# A nanobody against an ABM domain-containing protein

Our starting design is a nanobody that lays its three CDR loops against a helix of an ABM domain-containing protein, with CDR3 reaching onto the neighbouring strands. Every structure and binding effect here is inferred by computation, and none is observed in an experiment.

Target: MGKITLSGFIDVPEHELNQVKKALVTHIELTQREVGCLVFEVTQCNTRPTRFDVYEEFVDKAAFEAHQQRVKVSDWGRVTVNVKRSYQIVEKV

Starting nanobody: QLQLVESGGGLVQAGGSMRLSCAASRNFGFEYMGWHRQAPGKQRELVAKILLGSIDYADSVKGRFTISRDNTKNTVYLQMNSLKVEDTAVYYCAAMPYGEFRFYWGQGTQVTVSS

The two are predicted to dock like this:
Amino acid sequence: MGKITLSGFIDVPEHELNQVKKALVTHIELTQREVGCLVFEVTQCNTRPTRFDVYEEFVDKAAFEAHQQRVKVSDWGRVTVNVKRSYQIVEKV
Amino acid sequence: QLQLVESGGGLVQAGGSMRLSCAASRNFGFEYMGWHRQAPGKQRELVAKILLGSIDYADSVKGRFTISRDNTKNTVYLQMNSLKVEDTAVYYCAAMPYGEFRFYWGQGTQVTVSS
């Protein structure tokens, strides 16, 4: 089972920016505790404050899918319902 | 790269006070500055944080601990009063520079509260 990488960005509605930023801190803390999370990095774009660049690595597909299931039912999932995601997911074999 | 250096730990009697300091290597704006602690055999837990201007405390330290920052010195403090033996732990400073959403951690400083 190969390593999973996710890269891309999210676009946050301007009026939701502060609440998304607050939820993001907890989301990062919880993600970094997950078994199989190798990298979890989020960077706010300097010139477009509503855009955040995302880079993630998980040890295998099972770890990545477990992460996605936790996110689906999490406070992060609820707070980010209006966030637009643009990701590329690659499995390294 | 951001470096965080804690200081001020040591041995103190129960009921006493201690002030921890965390100096950041650069004068960033910060999304997050906070203190976490890890007691022997336990997971690291939040103690106090400043996040987007809001201050929050763990229930176990409310009313006894105060987090503050000195923006001119890139330093965050934890004032610990009415210390209890159960506050014994390694205390870690954590920060997220403005625009960067990953935790940077200090090396930790030991706080030991004796009865």
């Amino acid at each position: 089972m190969g390593k999973i990488t996710l890269s891309g960005f999210i676009d946050v509605p301007e009026h939701e920016l502060n609440q998304v930023k607050k939820a993001l801190v907890t989301h990062i803390e919880l993600t970094q505790r997950e078994v199989g999370c190798l990298v979890f990095e989020v960077t706010q774009c300097n010139t477009r404050p509503t855009r955040f660049d995302v880079y993630e690595e998980f040890v295998d597909k099972a770890a990545f899918e477990a992460h996605q299931q936790r996110v689906k039912v999490s406070d992060w999932g609820r707070v980010t319902v209006n966030v637009k995601r643009s990701y590329q997911i690659v499995e390294k074999v | 790269q951001l470096q965080l250096v804690e200081s001020g730990g040591g041995l103190v009697q129960a009921g006493g006070s201690m002030r921890l300091s965390c100096a950041a290597s650069r004068n960033f704006g910060f999304e997050y500055m906070g203190w976490h602690r890890q007691a022997p055999g336990k997971q690291r837990e939040l103690v106090a944080k400043i996040l987007l201007g809001s201050i929050d405390y763990a229930d176990s330290v409310k009313g006894r601990f105060t987090i503050s920052r000195d923006n001119t010195k890139n330093t965050v403090y934890l004032q610990m009063n009415s210390l209890k033996v159960e506050d014994t732990a390694v205390y870690y400073c954590a920060a997220m520079p403005y625009g960067e959403f990953r935790f940077y951690w200090g090396q930790g400083t030991q706080v030991t509260v004796s009865s």

Numbering runs sequentially along each chain, with no antibody scheme. The target helix presents Lys21 and Lys22 at one end, hydrophobic Val25 and Ile28 in the middle, and Glu29 and Arg33 beyond. The binder covers the middle with Tyr32, Met96 and Phe103, meets the lysines with Glu31, Leu51 and Leu52, and sets Phe101 between helix and strands.

Each round mutates the parent, the best binder so far. Residues below belong to the binder unless marked as the target's.

## The rim of the interface

Round 1 tries L51F+S54T. Leu51 rests against target Lys22 and Val25, while Ser54 only grazes that lysine. Would you expect the pair to help this binder engage the target?

Result: No, it is predicted to hinder engagement. Phe51 additionally reaches target Lys21, and Thr54 stays marginal, but Phe101 loses target Val25 and Phe103 loses target Ile28. Extra bulk in CDR2 may disturb the seating of CDR3.

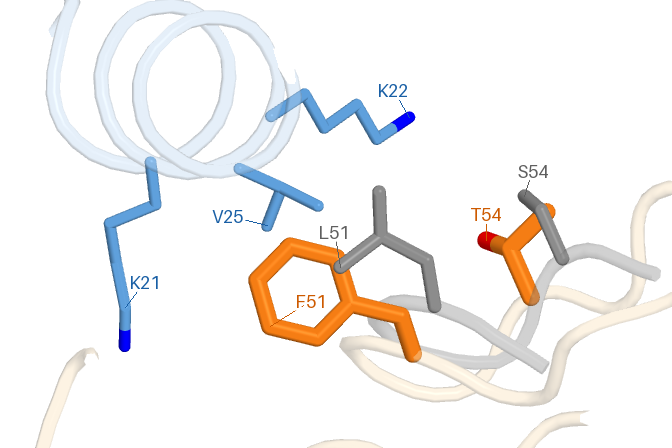
L51F+S54T near target Lys21, Lys22 and Val25, with old side chains gray, new ones orange and target residues blue. The close-ups each come from a single predicted structure, whose polar contacts are dashed; some don't hold up in repeat predictions, and the text doesn't count them.

Round 2 tries E31F+R102G. Glu31 forms a salt bridge with target Lys21, and Arg102 brushes target Ile28. Is this variant a stronger or weaker binder than the parent?

Result: Much weaker, by prediction, with no reliable pose to inspect. Removing the salt bridge or loosening CDR3 with glycine could be responsible.

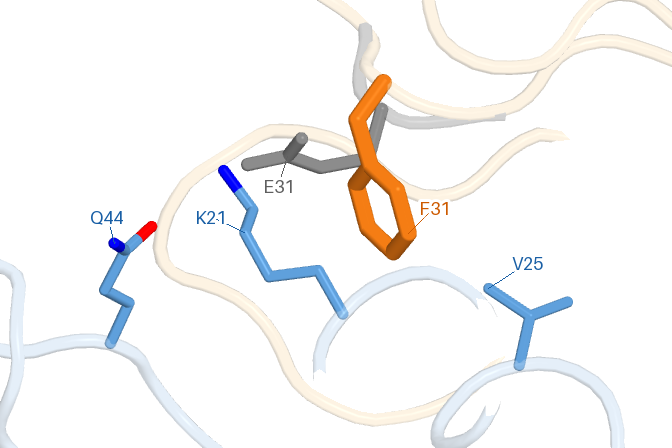
E31F overlaid on the parent's pose, near target Lys21, Val25 and Gln44.

Round 3 tries S54E+G99A. Ser54 lies just within reach of target Lys22, and Gly99 shares a backbone hydrogen bond with target Gln44. Would this be a step backward?

Result: No, a predicted step forward, and it becomes the parent. Glu54 makes a salt bridge with target Lys22, while Ala99 keeps the backbone bond. The charge pairing is a plausible cause, though alanine may also steady the loop.

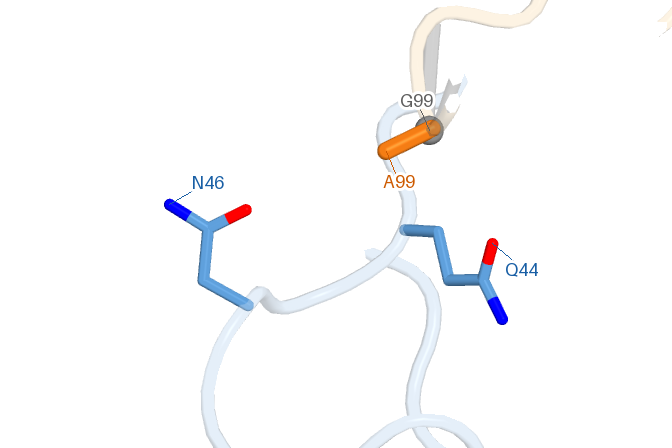
G99A near target Gln44 and Asn46.

## The loops over the helix

Round 4 tries P97G+Y98F. Neither Pro97 nor Tyr98 holds a lasting contact with the target. Is the change likely to strengthen binding?

Result: Yes, stronger binding is predicted, and both mutations are carried forward. Phe98 settles against target Lys21 and Val25. Target Glu29 gains contact with His36 and Trp105, plus a salt bridge with Arg44. In exchange, Glu31 and Leu52 release target Lys21, and Ala99 loses its backbone bond. Glycine may free the loop to turn, while a ring without a hydroxyl is easier to bury.

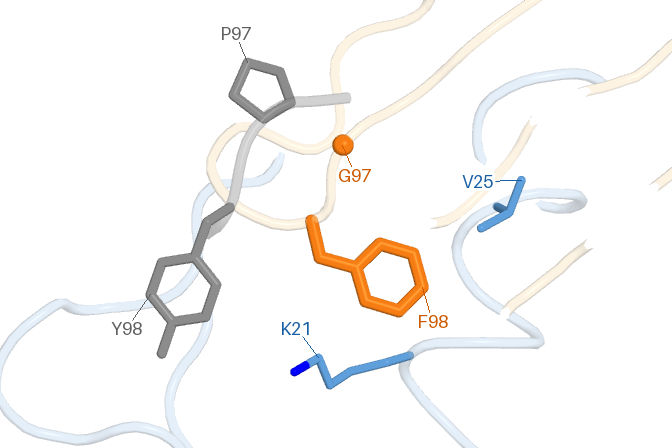
P97G+Y98F near target Lys21 and Val25.

Round 5 tries L52F+F103S. Leu52 leans on target Lys22, and Phe103 spans target Val25, Ile28 and Glu29. Would you expect these mutations to help engagement?

Result: No, they are expected to hinder it severely. No dependable pose emerges. Serine probably cannot cover the surface that the ring did, though the larger Phe52 could also interfere.

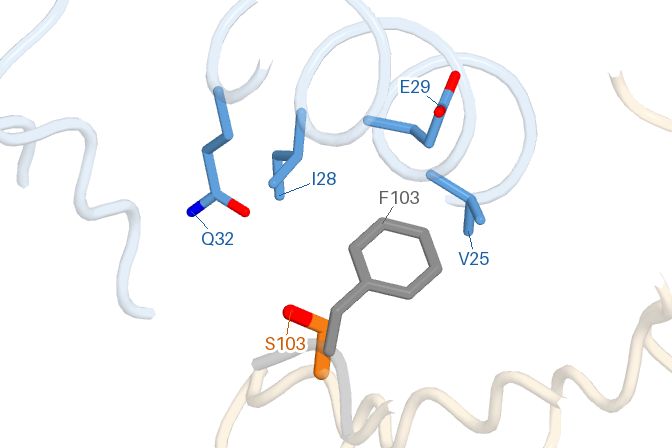
F103S overlaid on the parent's pose, near target Val25, Ile28, Glu29 and Gln32.

Round 6 tries L51R+F103L. In this parent Leu51 touches target Lys22, and Phe103 covers target Val25, Ile28 and Glu29. Is the variant stronger or weaker?

Result: Far weaker, as modelled. Arg51 contacts target Val25 in place of the lysine, and Leu103 keeps only target Ile28 and Glu29. That glutamate trades its salt bridge with Arg44 for bonds to Tyr32 and Lys49, while Leu52 and Phe98 lose the target lysines. Charge repulsion and a smaller side chain at 103 may together shift the binder.

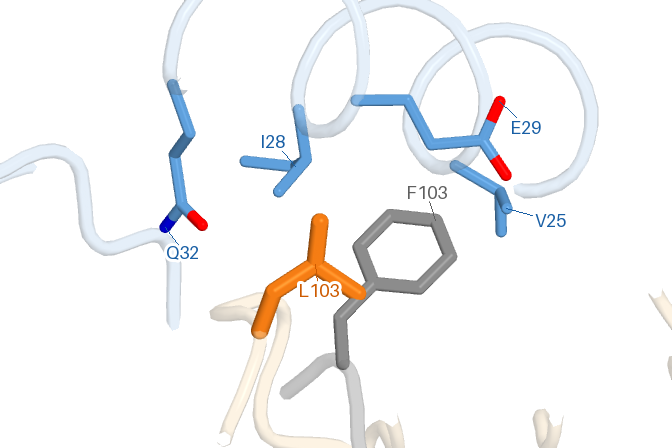
F103L near target Val25, Ile28, Glu29 and Gln32.

Round 7 tries G29P+R102K. Neither Gly29 nor Arg102 steadily touches the target in this parent. Would the pair set the binder back?

Result: No, it is a computed step forward and the new parent. Neither new residue makes steady contact, and Phe103 loses target Val25 while Trp105 loses target Glu29, so contacts do not explain the gain. Proline might help by stiffening CDR1.

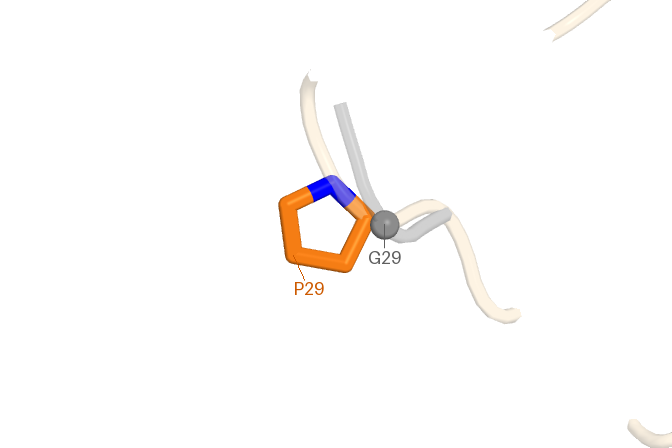
G29P, with no target residue near enough to draw.

Round 8 tries L52V+F103M. Leu52 lies along target Lys22, and Phe103 now sits on target Ile28 and Glu29. Is this likely to strengthen binding?

Result: No, predicted binding falls sharply. Val52 keeps the lysine contact, but Met103 loses target Ile28, and the backbone hydrogen bond between Arg44 and target Arg33 disappears. A flexible chain may be a poor substitute for a flat ring.

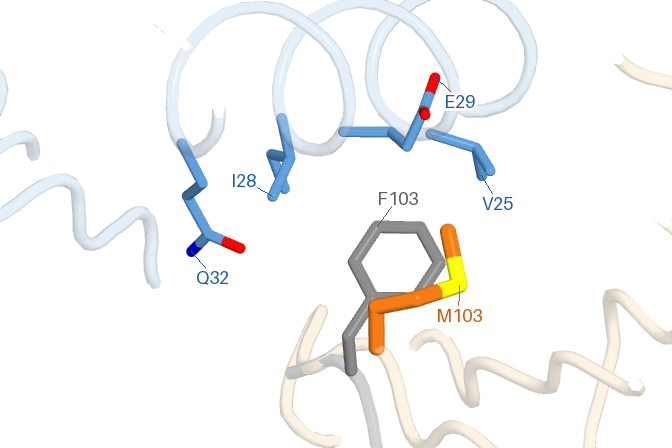
F103M near target Val25, Ile28, Glu29 and Gln32.

## CDR2 and the target's lysines

Round 9 tries L51E+L52D. Both leucines contact target Lys22, and Leu51 also meets target Val25. Would you expect two acids to help here?

Result: No, modelled engagement suffers greatly. Glu51 only skims those residues, Asp52 has no stable contact, and Phe98 loses target Lys21. Lysine has a long hydrocarbon stem beneath its charge, and the leucines probably suit that part of it.

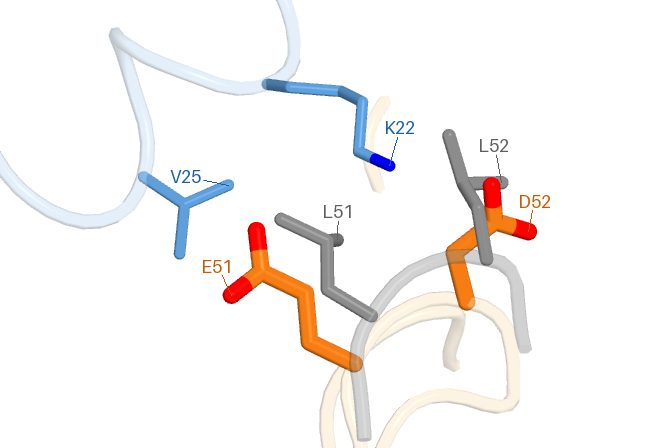
L51E+L52D near target Lys22 and Val25.

Round 10 tries L51D+F103I. Leu51 covers target Lys22 and Val25, and Phe103 covers target Ile28 and Glu29. Is this binder stronger or weaker than its parent?

Result: Much weaker in the prediction, and its placement is uncertain. A charge beside target Val25 and the missing ring could each be costly.

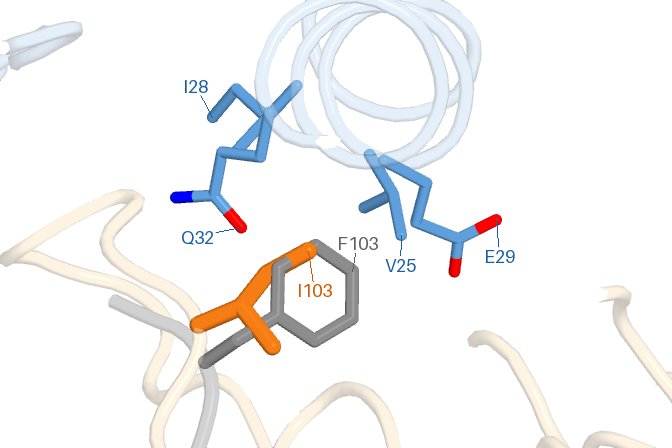
F103I near target Val25, Ile28, Glu29 and Gln32.

Round 11 tries L52Q+F98L. Leu52 touches target Lys22, while Phe98 lies across target Lys21 and Val25. Would this be a step backward?

Result: Yes, computed binding worsens greatly. Gln52 and Leu98 make only glancing contacts, suggesting that a polar group at 52 and a smaller one at 98 leave this end of the helix poorly covered.

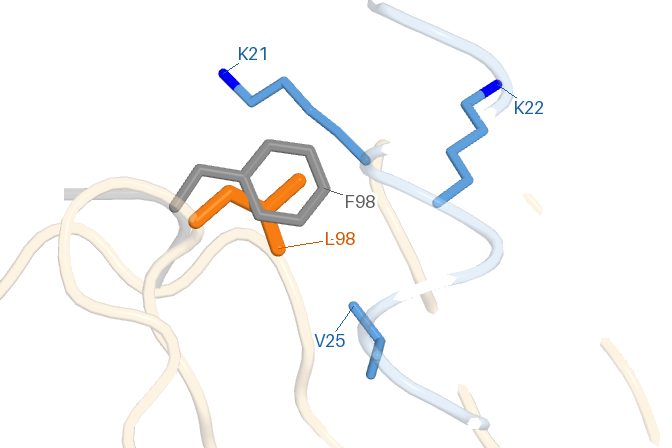
F98L near target Lys21, Lys22 and Val25.

## CDR1 and the target's strands

Round 12 tries E31G+E100L. Glu31 now has no steady partner, and Glu100 grazes target Val42. Is replacing them likely to strengthen binding?

Result: No, it is predicted to weaken considerably. Gly31 makes no steady contact, Leu100 brushes target Val42 and Thr43, and Ala99 regains its bond to target Gln44. These contacts leave the loss unexplained, though the acids may contribute longer-range attraction to the target lysines.

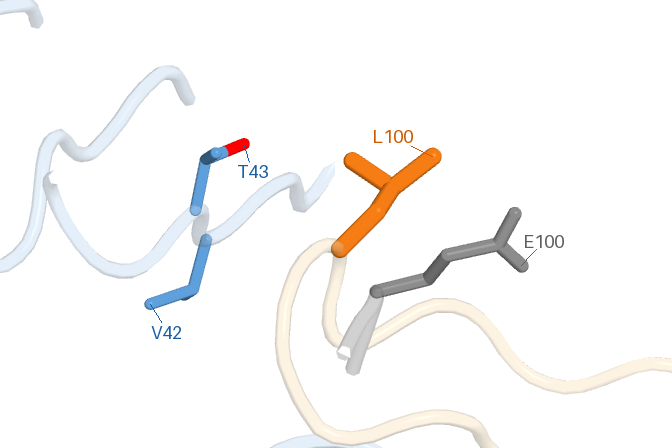
E100L near target Val42 and Thr43.

Round 13 tries Y32N+F101L. Tyr32 rests on target Val25, and Phe101 nestles among target Lys21, Leu24, Ile28 and Phe52. Would you expect this to help engagement?

Result: No, a large loss is predicted, and no convincing pose is found. Leucine may underfill the hydrophobic pocket, and asparagine may leave the valine exposed, but we cannot separate the two.

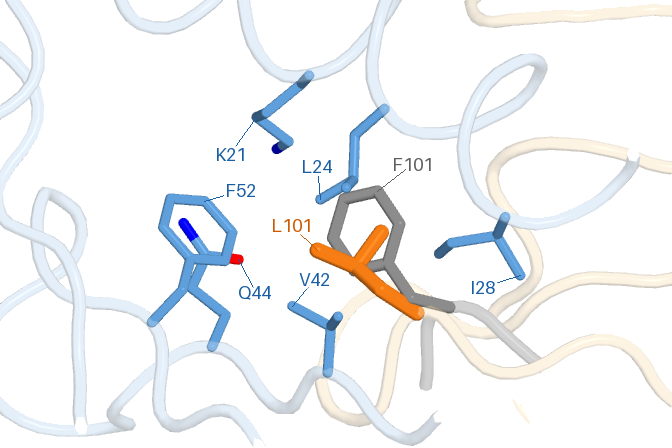
F101L near target Lys21, Leu24, Ile28, Val42, Gln44 and Phe52.

## CDR3 along the helix

Round 14 tries F98M+F103Y. Phe98 contacts target Lys21 and Val25, and Phe103 contacts target Ile28 and Glu29. Is the variant stronger or weaker?

Result: Far weaker, as computed. Yet Met98 keeps its partners, Tyr103 adds contact with target Val25 and a hydrogen bond to its backbone, and Ala99 and Trp105 recover their earlier interactions. The contacts offer no explanation; burying a hydroxyl or ordering a methionine may cost more than it returns.

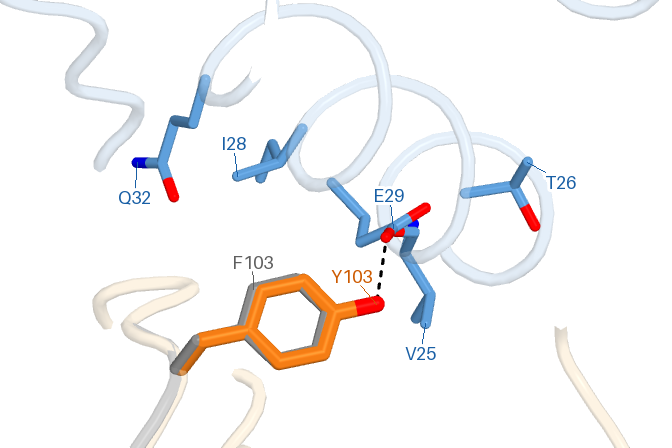
F103Y near target Val25, Thr26, Ile28, Glu29 and Gln32.

Round 15 tries E54S+F98L. Glu54 pairs with target Lys22, and Phe98 presses against target Lys21 and Val25. Would this set the binder back?

Result: Yes, predicted binding worsens markedly. Ser54 loses the salt bridge and Leu98 loses target Val25. Both losses probably matter, and the returning Ala99 backbone bond does not offset them.

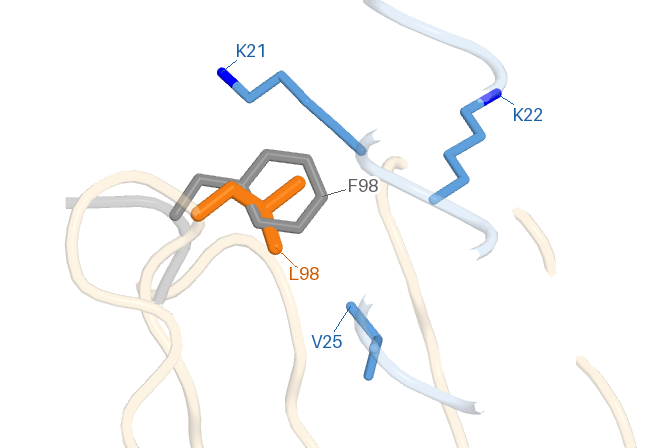
F98L near target Lys21, Lys22 and Val25.

Round 16 tries E31P+F98Q. Glu31 lacks a lasting contact, whereas Phe98 covers target Lys21 and Val25. Is the pair likely to strengthen binding?

Result: No, much weaker binding is expected. Gln98 merely grazes target Gln44, and Met96 loses target Ile28, while Ala99 and Phe101 regain backbone bonds to target Gln44 and Val42. CDR3 seems to trade helix coverage for strand contact at a net cost, though Pro31 may contribute.

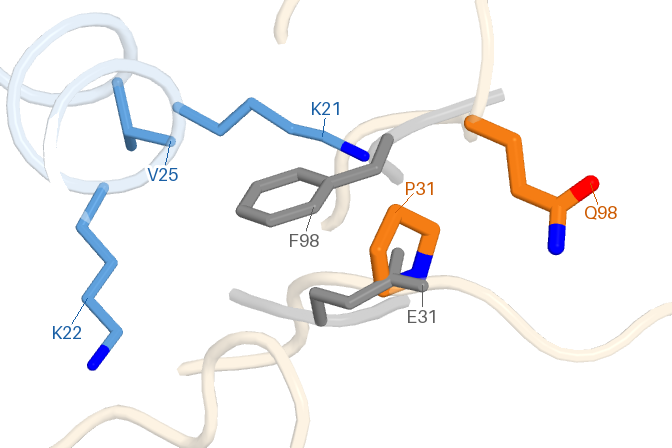
E31P+F98Q near target Lys21, Lys22 and Val25.

Round 17 tries F98S+E100L. Phe98 sits against target Lys21 and Val25, and Glu100 skims target Val42. Would you expect these mutations to help?

Result: No, they are predicted to hinder engagement badly. Both new side chains touch the target only lightly. The same backbone bonds return, as does the salt bridge from Glu31 to target Lys21, but they apparently cannot make up for the lost ring and acid.

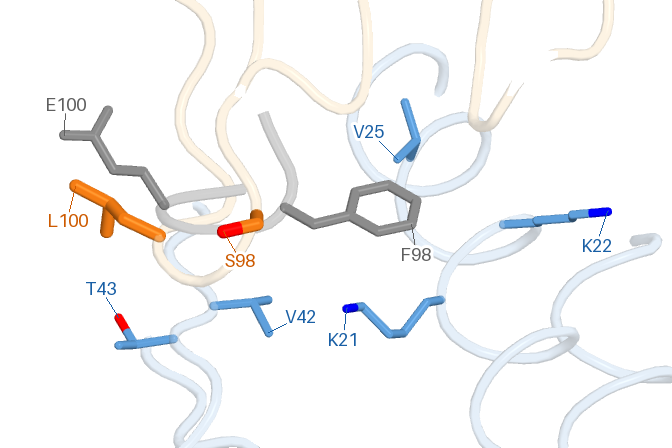
F98S+E100L near target Lys21, Lys22, Val25, Val42 and Thr43.

Round 18 tries F98L+F103I. Between them, the two rings contact target Lys21, Val25, Ile28 and Glu29. Is the aliphatic version stronger or weaker?

Result: Much weaker, by prediction, with no trustworthy pose. Both replacements are hydrophobic, which suggests that size and shape matter at one or both sites.

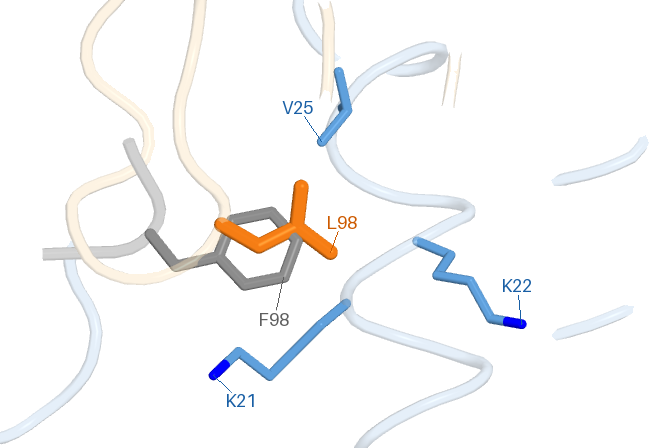
F98L near target Lys21, Lys22 and Val25.

Round 19 tries L51I+F103H. Leu51 meets target Lys22 and Val25, and Phe103 meets target Ile28 and Glu29. Would this be a step backward?

Result: Yes, modelled binding worsens greatly. Ile51 preserves its contacts, but His103 loses target Ile28, His36 loses target Glu29, and Arg44 comes close to the like charge of target Arg33. A smaller, more polar ring probably suits this patch less well.

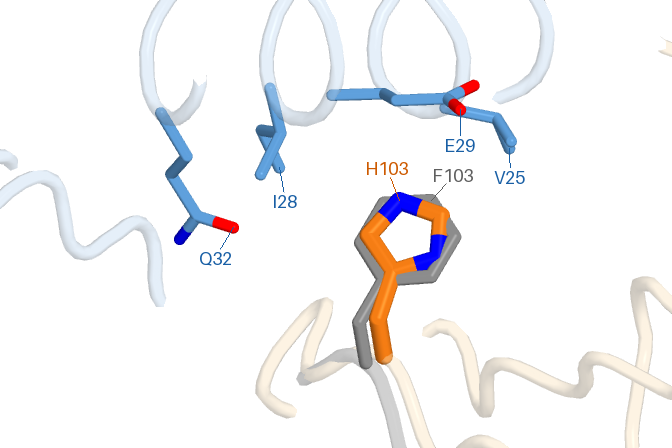
F103H near target Val25, Ile28, Glu29 and Gln32.

## The whole interface

The best design is the parent from round 7, carrying G29P+S54E+P97G+Y98F+G99A+R102K. It is predicted to bind far better than the start.

Final nanobody: QLQLVESGGGLVQAGGSMRLSCAASRNFPFEYMGWHRQAPGKQRELVAKILLGEIDYADSVKGRFTISRDNTKNTVYLQMNSLKVEDTAVYYCAAMGFAEFKFYWGQGTQVTVSS

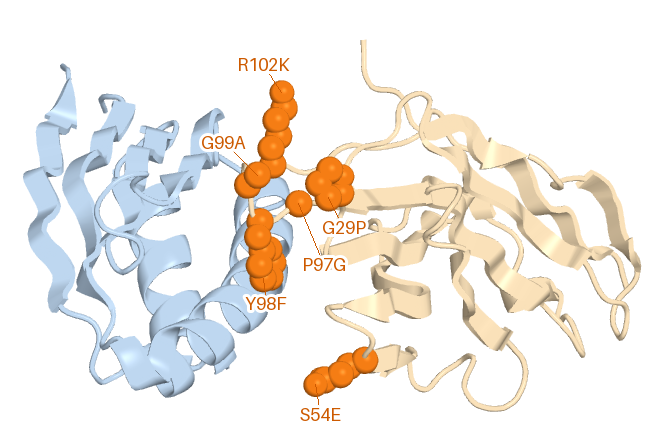
The final complex, with the target pale blue, the binder pale orange and side chains that differ from the start as orange spheres.

What does this target want? Since mutations come in pairs, preferences at single positions are inferences. The predictions favor phenylalanines along the helix: Phe98 over target Lys21 and Val25, Phe101 in the pocket by target Leu24 and Phe52, and Phe103 on target Ile28 and Glu29. Tyr32, Leu51, Leu52 and Met96 complete this largely nonpolar cover.

At the rim, they favor an acid at 54 to pair with target Lys22. The favored design also has Lys49 hydrogen-bonded to target Thr26, His36 against target Glu29, and a backbone hydrogen bond between Arg44 and target Arg33. Pro29 and Gly97 may assist through loop shape.

The predictions argue against charged or polar residues at 51 and 52, against replacing the CDR3 phenylalanines even with close relatives, and against removing Glu31 and Glu100 together. Above all, they favor keeping the helix snugly covered over gaining hydrogen bonds to the neighbouring strand.